# A minibinder against a putative restriction endonuclease domain from Nostocales

The starting design is a 66-residue minibinder that lays its fourth strand along an edge strand of the target and rests its helix on a neighboring hydrophobic patch. The target is a putative restriction endonuclease domain-containing protein from Nostocales, possibly just one domain of it. Nothing here is measured: all structures and outcomes are computed predictions.

Target sequence: MARKHSLRSAKPITIPATGSEPEPDVAIVQPLRTIYRTRHPYPENVFLIIEYSNTSLNKDLDPKKKAYAVAGILEYWVVDLQNHVLKVFRNPVNGSYTDEVTLVDGEISPVSFPEIKISVKRLLT

Starting binder: MEEEEEELEEDIGGWKLYTRGNTAEIYSTDEDFSLIVSLEAADEVIIHLLFLLTARRRRRRRRRRR

Predicted complex (target, then binder):
Amino acid sequence: MARKHSLRSAKPITIPATGSEPEPDVAIVQPLRTIYRTRHPYPENVFLIIEYSNTSLNKDLDPKKKAYAVAGILEYWVVDLQNHVLKVFRNPVNGSYTDEVTLVDGEISPVSFPEIKISVKRLLT
Amino acid sequence: MEEEEEELEEDIGGWKLYTRGNTAEIYSTDEDFSLIVSLEAADEVIIHLLFLLTARRRRRRRRRRR
Repeated sequence: MARKHSLRSAKPITIPATGSEPEPDVAIVQPLRTIYRTRHPYPENVFLIIEYSNTSLNKDLDPKKKAYAVAGILEYWVVDLQNHVLKVFRNPVNGSYTDEVTLVDGEISPVSFPEIKISVKRLLT
Repeated sequence: MEEEEEELEEDIGGWKLYTRGNTAEIYSTDEDFSLIVSLEAADEVIIHLLFLLTARRRRRRRRRRR
């Protein structure tokens, strides 16, 4: 079985301000459909980024968190499957998220879609 | 080389999936957003997330009139 070296070259989000192209597990984006077949979304197309972490929480918090905040990505979630917590980062200002919470249960809604209620426990399973 | 890049459409609870390279776009004509997911994410995680995202959006307030 051959490993796909090009797996890391598929970059779902282009961040022109920093020149970085982070690769999130899931990005909730504007429904521009065929545009995304020719280019990755820009930060203004992104409502929410969700990363799932199975091993070390630090690898998803440090460099990606900074890149998303610098890009102005409105909302960033880290689903920590090892510790069974959801970390939520919101309100990027000067390259840092100023709103930070950790949830273990209850419900959460994306800022851009307040009508969507997501069970934190189901997200963590 | 496998042809896993385009034209892989599936219907997952009213969502369609379009695979291109190492990512997939998951979309619906009835939603105000799409998902772009890494193929490194587990399939069951993606399906679960779609279910969570859409279960609440079957809003009675928008579709009760029919």

Binder Ser34, Ile36 and Ser38 form backbone hydrogen bonds with target Val29, Ala27 and Asp25. Binder Phe33 sits among target Ile28, Phe47, Phe113 and Ile116, while Leu52 in the binder's helix meets target Ile118, Arg122 and Leu123. Each mutant is built on and compared with the reference, meaning the best design so far.

## The paired strand and its surroundings

Would T29Y/S34T/V37R help or hurt the interaction with the target?

It is predicted to hurt badly, leaving no reliable pose. In the reference, binder Thr29 only grazes target Arg33, binder Ser34 pairs with target Val29, and binder Val37 rests on target Val26. A long, charged arginine may suit that last, nonpolar contact poorly, though the three substitutions cannot be separated.

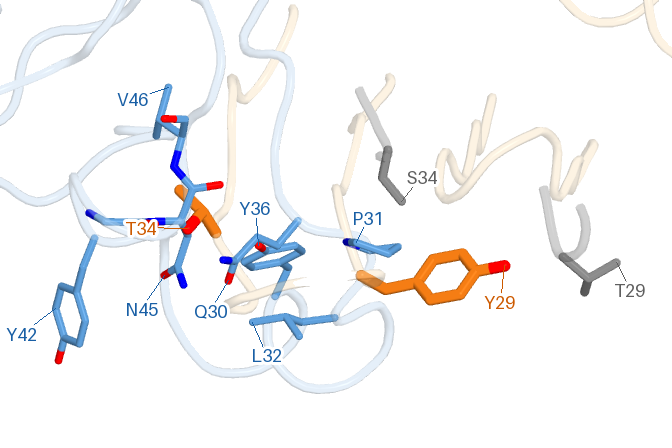
S34T and T29Y overlaid on the reference pose near target Pro31, Leu32 and Tyr36, with old side chains gray, new ones orange and target residues blue. In every panel, a dashed line is a polar contact in that particular model; some don't hold up in repeat predictions, and the text doesn't count them.

Is E25S/E31A/F33D/R57T likely to make the binder stickier toward the target?

No, likely far less sticky, and the model cannot place it with confidence. F33D puts a charge where a ring fills a hydrophobic pocket, and R57T removes a salt bridge to target Glu115. Either could be costly. Binder Glu25 and Glu31 also give up their contacts with target Arg33 and Pro31, respectively.

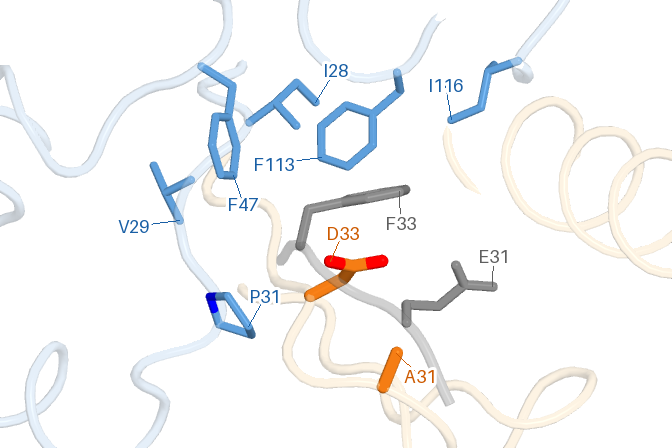
F33D and E31A overlaid on the reference pose, with target Ile28, Pro31, Phe47, Phe113 and Ile116.

Does binding survive F51P intact?

Yes, and it is predicted to improve, so this mutant becomes the reference. Neither phenylalanine nor proline at this binder position touches the target steadily, and binder Val45 loses its contact with target Tyr52. The contacts do not explain the gain. Proline may bend or shift the helix.

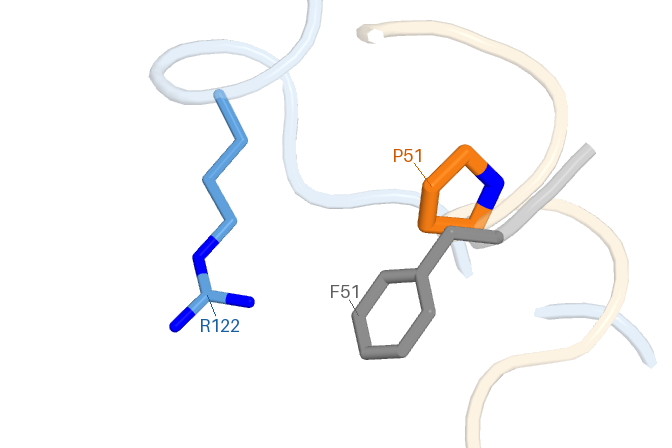
F51P, shown with target Arg122.

Is it correct to say that N22H/V37H/E44W outperforms the reference in binding the target?

Incorrect; it is predicted to fall far short, with no dependable pose. In the reference, binder Asn22 hydrogen-bonds to the backbone of target Ser9, binder Val37 contacts target Val26, and binder Glu44 lies against target Tyr52. Each position receives a bulkier ring, which may crowd the interface.

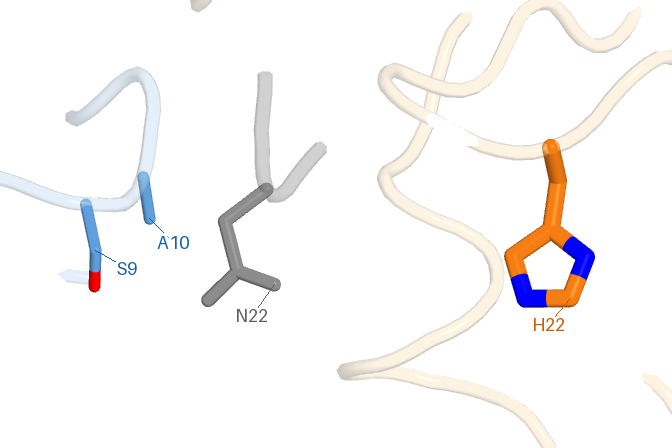
N22H overlaid on the reference pose beside target Ser9 and Ala10.

Would R20A/N22I/I36L/V37I help or hurt the interaction?

It is expected to hurt greatly, and no convincing complex emerges. The mutant removes the side chains of binder Arg20 and Asn22, which hydrogen-bond to the target backbone at Arg37 and Ser9. I36L and V37I look mild, but they reshape the paired strand where it meets target Val26, Val29 and Tyr36, so they may contribute too.

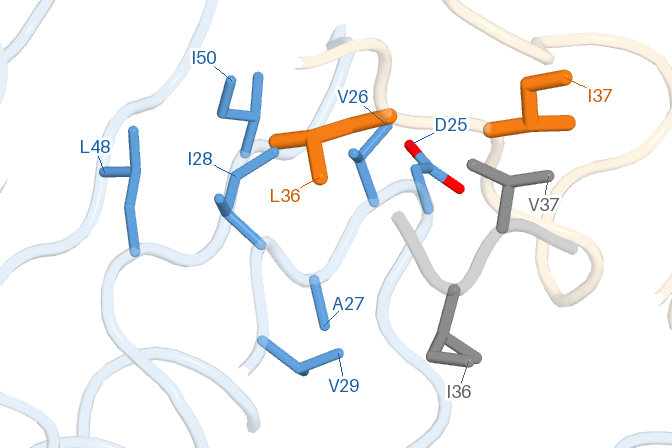
I36L and V37I overlaid on the reference pose along target Asp25 to Val29.

Is E25K/F33Y/L53H likely to make the binder stickier?

No, likely much less sticky, with its placement left uncertain. E25K brings a positive charge to the position facing target Arg33. F33Y adds a hydroxyl in the hydrophobic pocket, and L53H sets a polar ring near target Ile28, Ile116 and Ile118. All three are plausible mismatches.

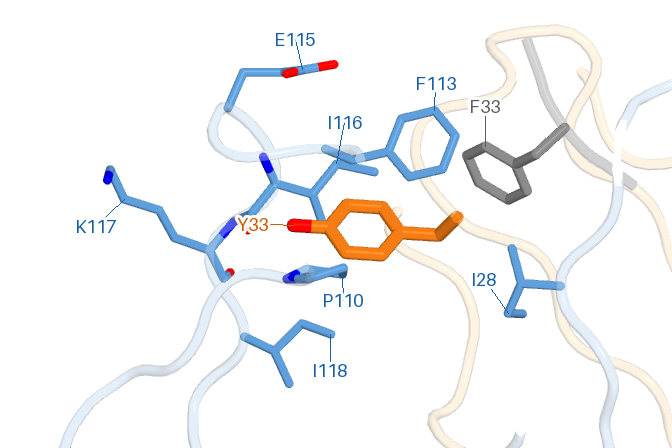
F33Y overlaid on the reference pose near target Ile28, Phe113 and Ile116.

Does binding survive E5V/T23N/Y27E/S38T intact?

No, it weakens sharply in the prediction. Binder Glu27 gains a salt bridge to target Arg33 in place of the tyrosine's packing, and binder Thr38 keeps the backbone pairing with target Asp25. However, binder Asn23 loses the threonine's close fit against target Ala10 and Lys11, and binder Arg20 loses its hydrogen bond to target Arg37. Binder position 5 stays off the interface. A new salt bridge evidently guarantees little.

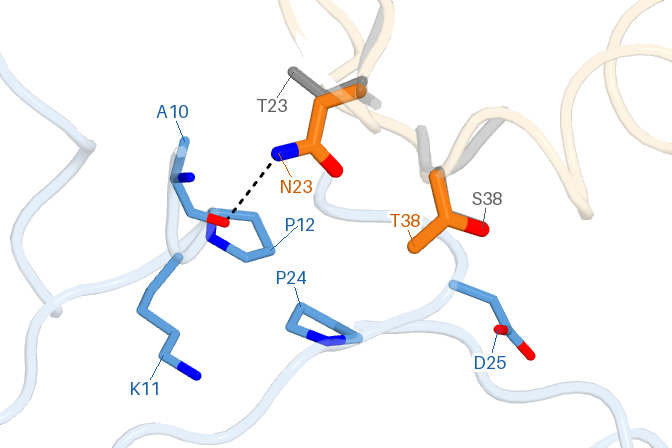
S38T and T23N with target Ala10, Lys11, Pro12 and Asp25.

## The hydrophobic pocket and the helix face

Is it correct to say that F33L/I36Y/E44D outperforms the reference?

Incorrect; it is modelled as far weaker and finds no settled pose. Leucine may underfill the pocket of binder Phe33, while tyrosine may be too large where binder Ile36 fits against target Val29 and Tyr36. E44D also shortens the side chain that reaches target Tyr52.

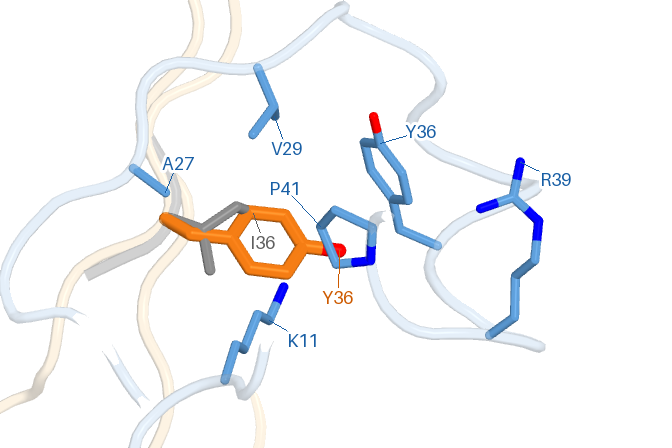
I36Y with target Ala27, Val29, Tyr36 and Pro41.

Would F33W/A41H/L49F help or hurt the interaction?

It is predicted to hurt. Binder Trp33 keeps target Ile28, Phe47 and Phe113 but loses Ile116. Binder His41 stays against target Asp25, and binder Phe49 adds target Leu123 to the leucine's partners, Val26 and Ile50. The larger side chains may reach new neighbors at the expense of overall fit.

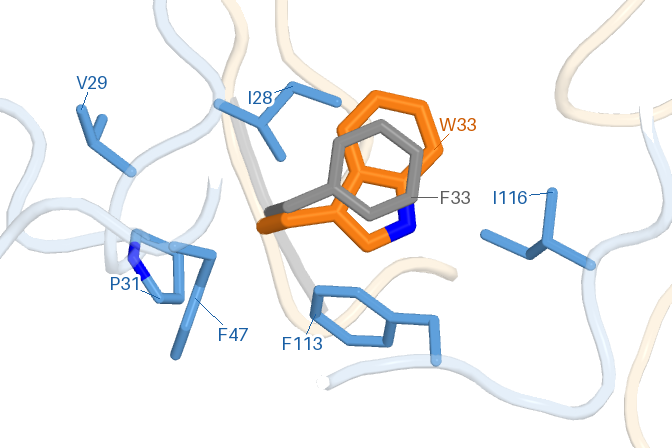
F33W among target Ile28, Phe47, Phe113 and Ile116.

Is N22F/Y27W/S34A/L52F likely to make the binder stickier?

No, likely far less sticky, and the pose becomes unreliable. N22F removes the side chain that hydrogen-bonds to target Ser9. Y27W enlarges the ring against target Arg33, L52F adds bulk by target Ile118, Arg122 and Leu123, and S34A trims a paired-strand residue. No single cause stands out.

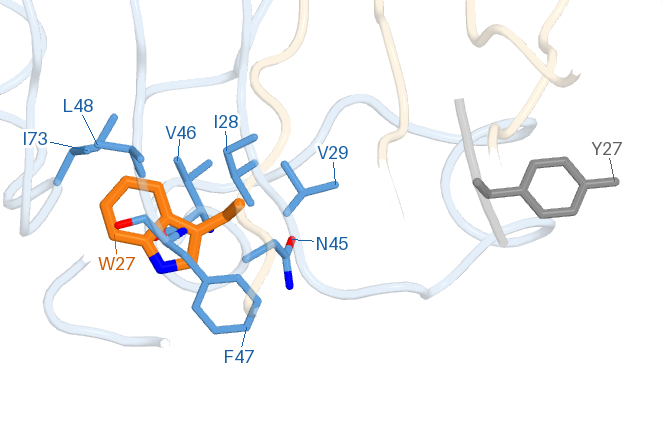
Y27W overlaid on the reference pose, with target Ile28, Val29 and Phe47.

Does binding survive L52I intact?

No, it is predicted to weaken. Binder Ile52 still meets target Ile118 and Arg122 but no longer Leu123, although that loss need not be the cause. Isoleucine is as hydrophobic as leucine but branches next to the backbone, so its shape may sit awkwardly in this helix.

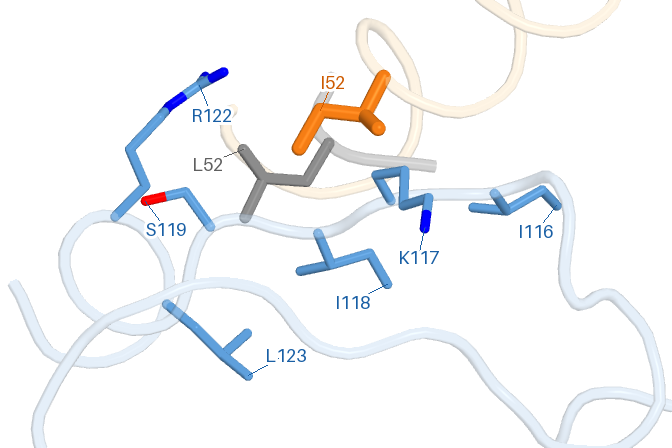
L52I beside target Ile118, Arg122 and Leu123.

## The strand ends, loops and helix

Is it correct to say that S34M/S38K/H48N outperforms the reference?

Correct, according to the prediction, and all three substitutions carry forward. Both strand positions keep their backbone pairing and add side-chain contacts. Binder Met34 lies against target Pro31, Arg33 and Tyr36. Binder Lys38 forms a salt bridge with target Asp25 and hydrogen-bonds to the backbone of target Glu23, despite the nearby target Lys64. Binder position 48 only brushes target Thr125, before and after. The longer side chains plausibly outweigh the binder's lost contacts with target Arg37 and Ile28.

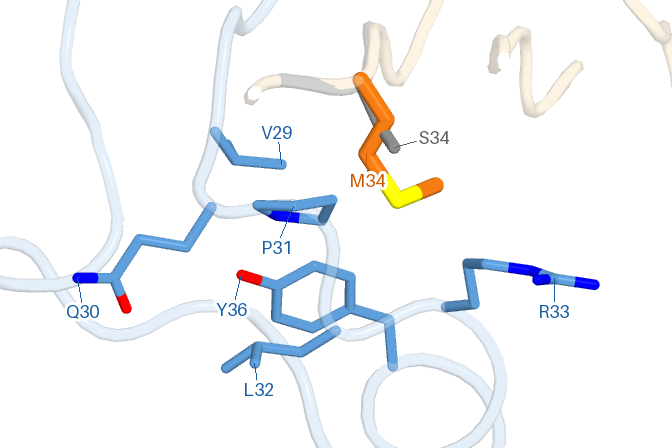
S34M with target Val29, Pro31, Arg33 and Tyr36.

Would A55P help or hurt the interaction?

Neither, really: predicted binding is about the same, and the reference stands. Binder Pro55 settles against target Ile116, whereas the alanine only skims target Lys117. Meanwhile binder Ala41 loses touch with target Asp25, so the changes may cancel.

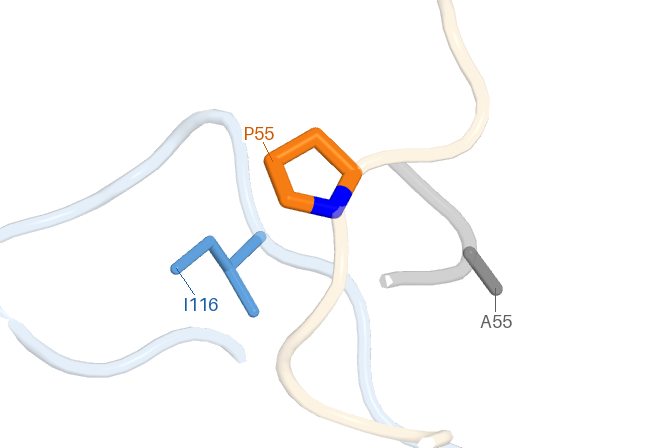
A55P beside target Ile116, with the old binder overlaid on the new pose.

Is R20K/D32N/L52E/L53E likely to make the binder stickier?

No, likely much less sticky, with no trustworthy pose. L52E and L53E turn carboxylates toward target Ile116, Ile118 and Leu123, where burying charge would probably be expensive. R20K keeps a positive charge near target Lys11 and Arg37, and D32N alters a binder residue at the fringe of the pocket.

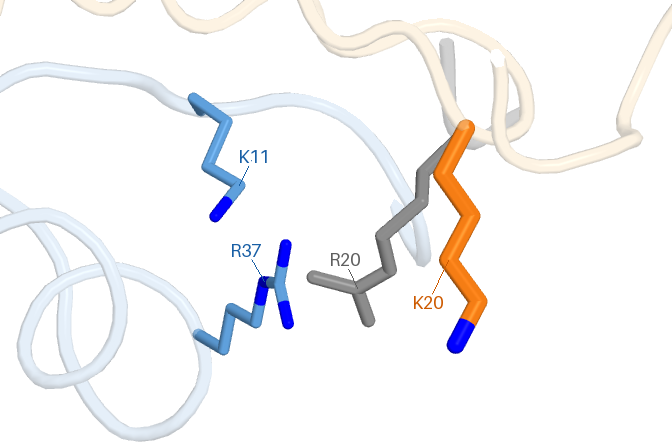
R20K overlaid on the reference pose near target Lys11 and Arg37.

Does binding survive T23Q/M34S/L52F intact?

No, the model has it weakening. Binder Ser34 keeps the backbone pairing but gives up the methionine's contacts, and binder Gln23 leaves target Lys11. Binder Phe52 trades target Leu123 for Ser119, while binder Leu49 comes away from target Val26 and Ile50. A few contacts appear elsewhere, but apparently do not compensate.

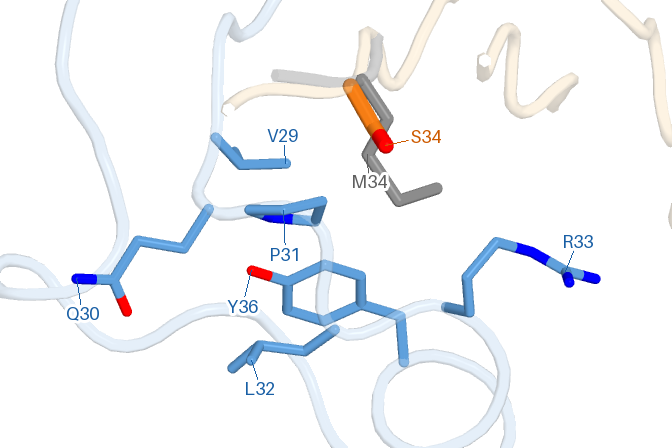
M34S with target Val29, Pro31, Arg33 and Tyr36.

Is it correct to say that T19R/D32P/A41E/E44R outperforms the reference?

Correct; it is predicted to do so and becomes the new reference. Binder Pro32 rests on target Phe113, which the aspartate hardly reaches, and a nonpolar ring plausibly suits this pocket rim. Binder Arg44 keeps the contact with target Tyr52, and binder position 19 has no steady partner. Binder Glu41 sits against target Asp25 despite their like charges, so not every substitution need be helping.

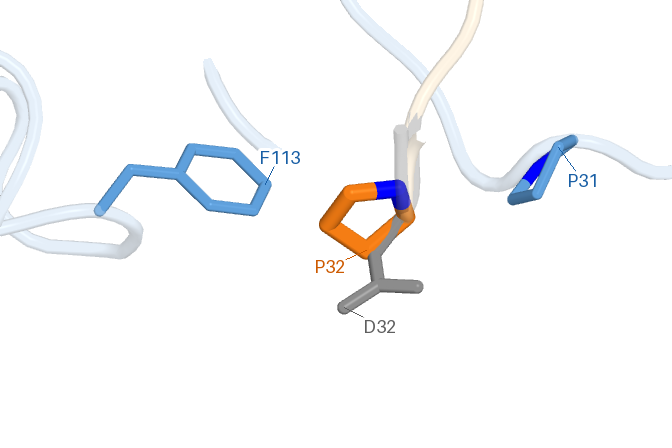
D32P beside target Pro31 and Phe113.

Would E31Y/K38S/L49V help or hurt the interaction?

It is predicted to hurt a great deal. Binder Ser38 retains only the backbone pairing with target Asp25, losing the lysine's salt bridge and its hydrogen bond to target Glu23. The shorter binder Val49 scarcely reaches target Ile50, and binder Tyr31 finds no steady partner. The losses at 38 and 49 are the likelier causes.

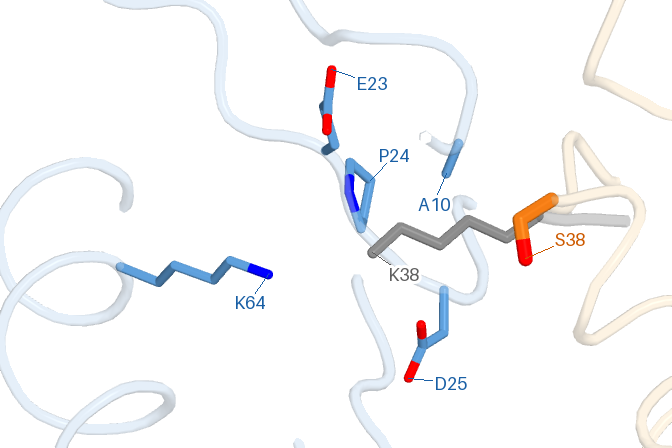
K38S with target Glu23, Pro24, Asp25 and Lys64.

Is N22K/E25F/L52A/R56Y likely to make the binder stickier?

Yes, likely stickier, and these substitutions are kept. Binder Tyr56 lies against target Glu115 and Ile116, where the arginine only grazes Glu115. Binder Ala52 keeps target Ile118 but releases Arg122 and Leu123, and binder Ile47 and Asn48 now engage target Arg122. The small alanine may let the helix reseat. E25F gives up a salt bridge to target Arg33, and binder position 22 makes no steady contact either way. The gain belongs to the set as a whole.

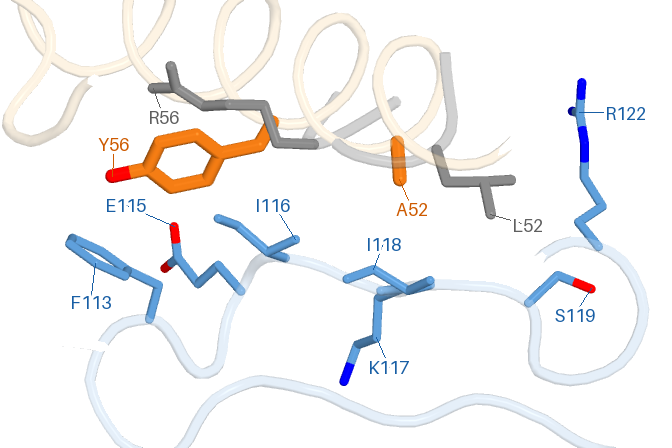
L52A and R56Y with target Glu115, Ile116, Ile118 and Arg122.

## What this target asks of a binder

The best design combines F51P, S34M/S38K/H48N, T19R/D32P/A41E/E44R and N22K/E25F/L52A/R56Y. Its interface is modelled confidently, and its predicted binding is far better than that of the starting design.

Final binder: MEEEEEELEEDIGGWKLYRRGKTAFIYSTDEPFMLIVKLEEADRVIINLLPALTAYRRRRRRRRRR

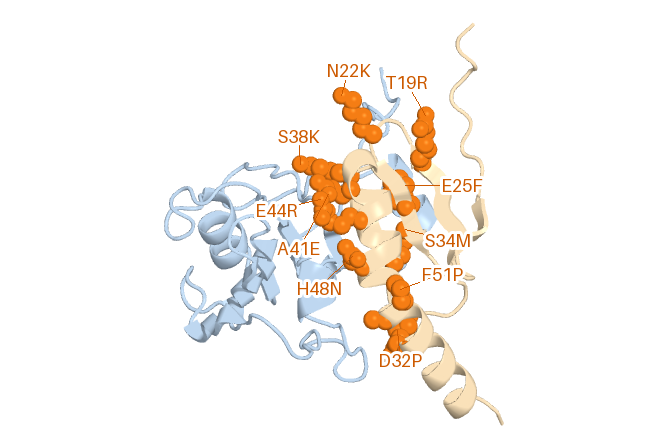
The whole final complex, with the target pale blue, the binder pale orange and side chains that differ from the start as orange spheres.

The predictions favor a binder strand paired with target Asp25, Ala27 and Val29. Along it, they favor methionine at 34 to cover target Pro31, Arg33 and Tyr36, the compact hydrophobic Ile36 and Val37, and lysine at 38 for the acidic stretch from target Glu23 to Asp25. Binder Phe33 fills the pocket of target Ile28, Phe47, Phe113 and Ile116, with Pro32 at its rim. On the helix, they favor proline at 51, leucines at 49 and 53, and Ala52 together with Tyr56, facing the target from Glu115 to Arg122.

They disfavor isoleucine at binder position 52. Every mutant that replaces binder Phe33, Ile36 or Val37, or puts polar groups on the helix's hydrophobic face, is also predicted to bind worse. Those substitutions all come in combinations, so the individual preferences remain inferences.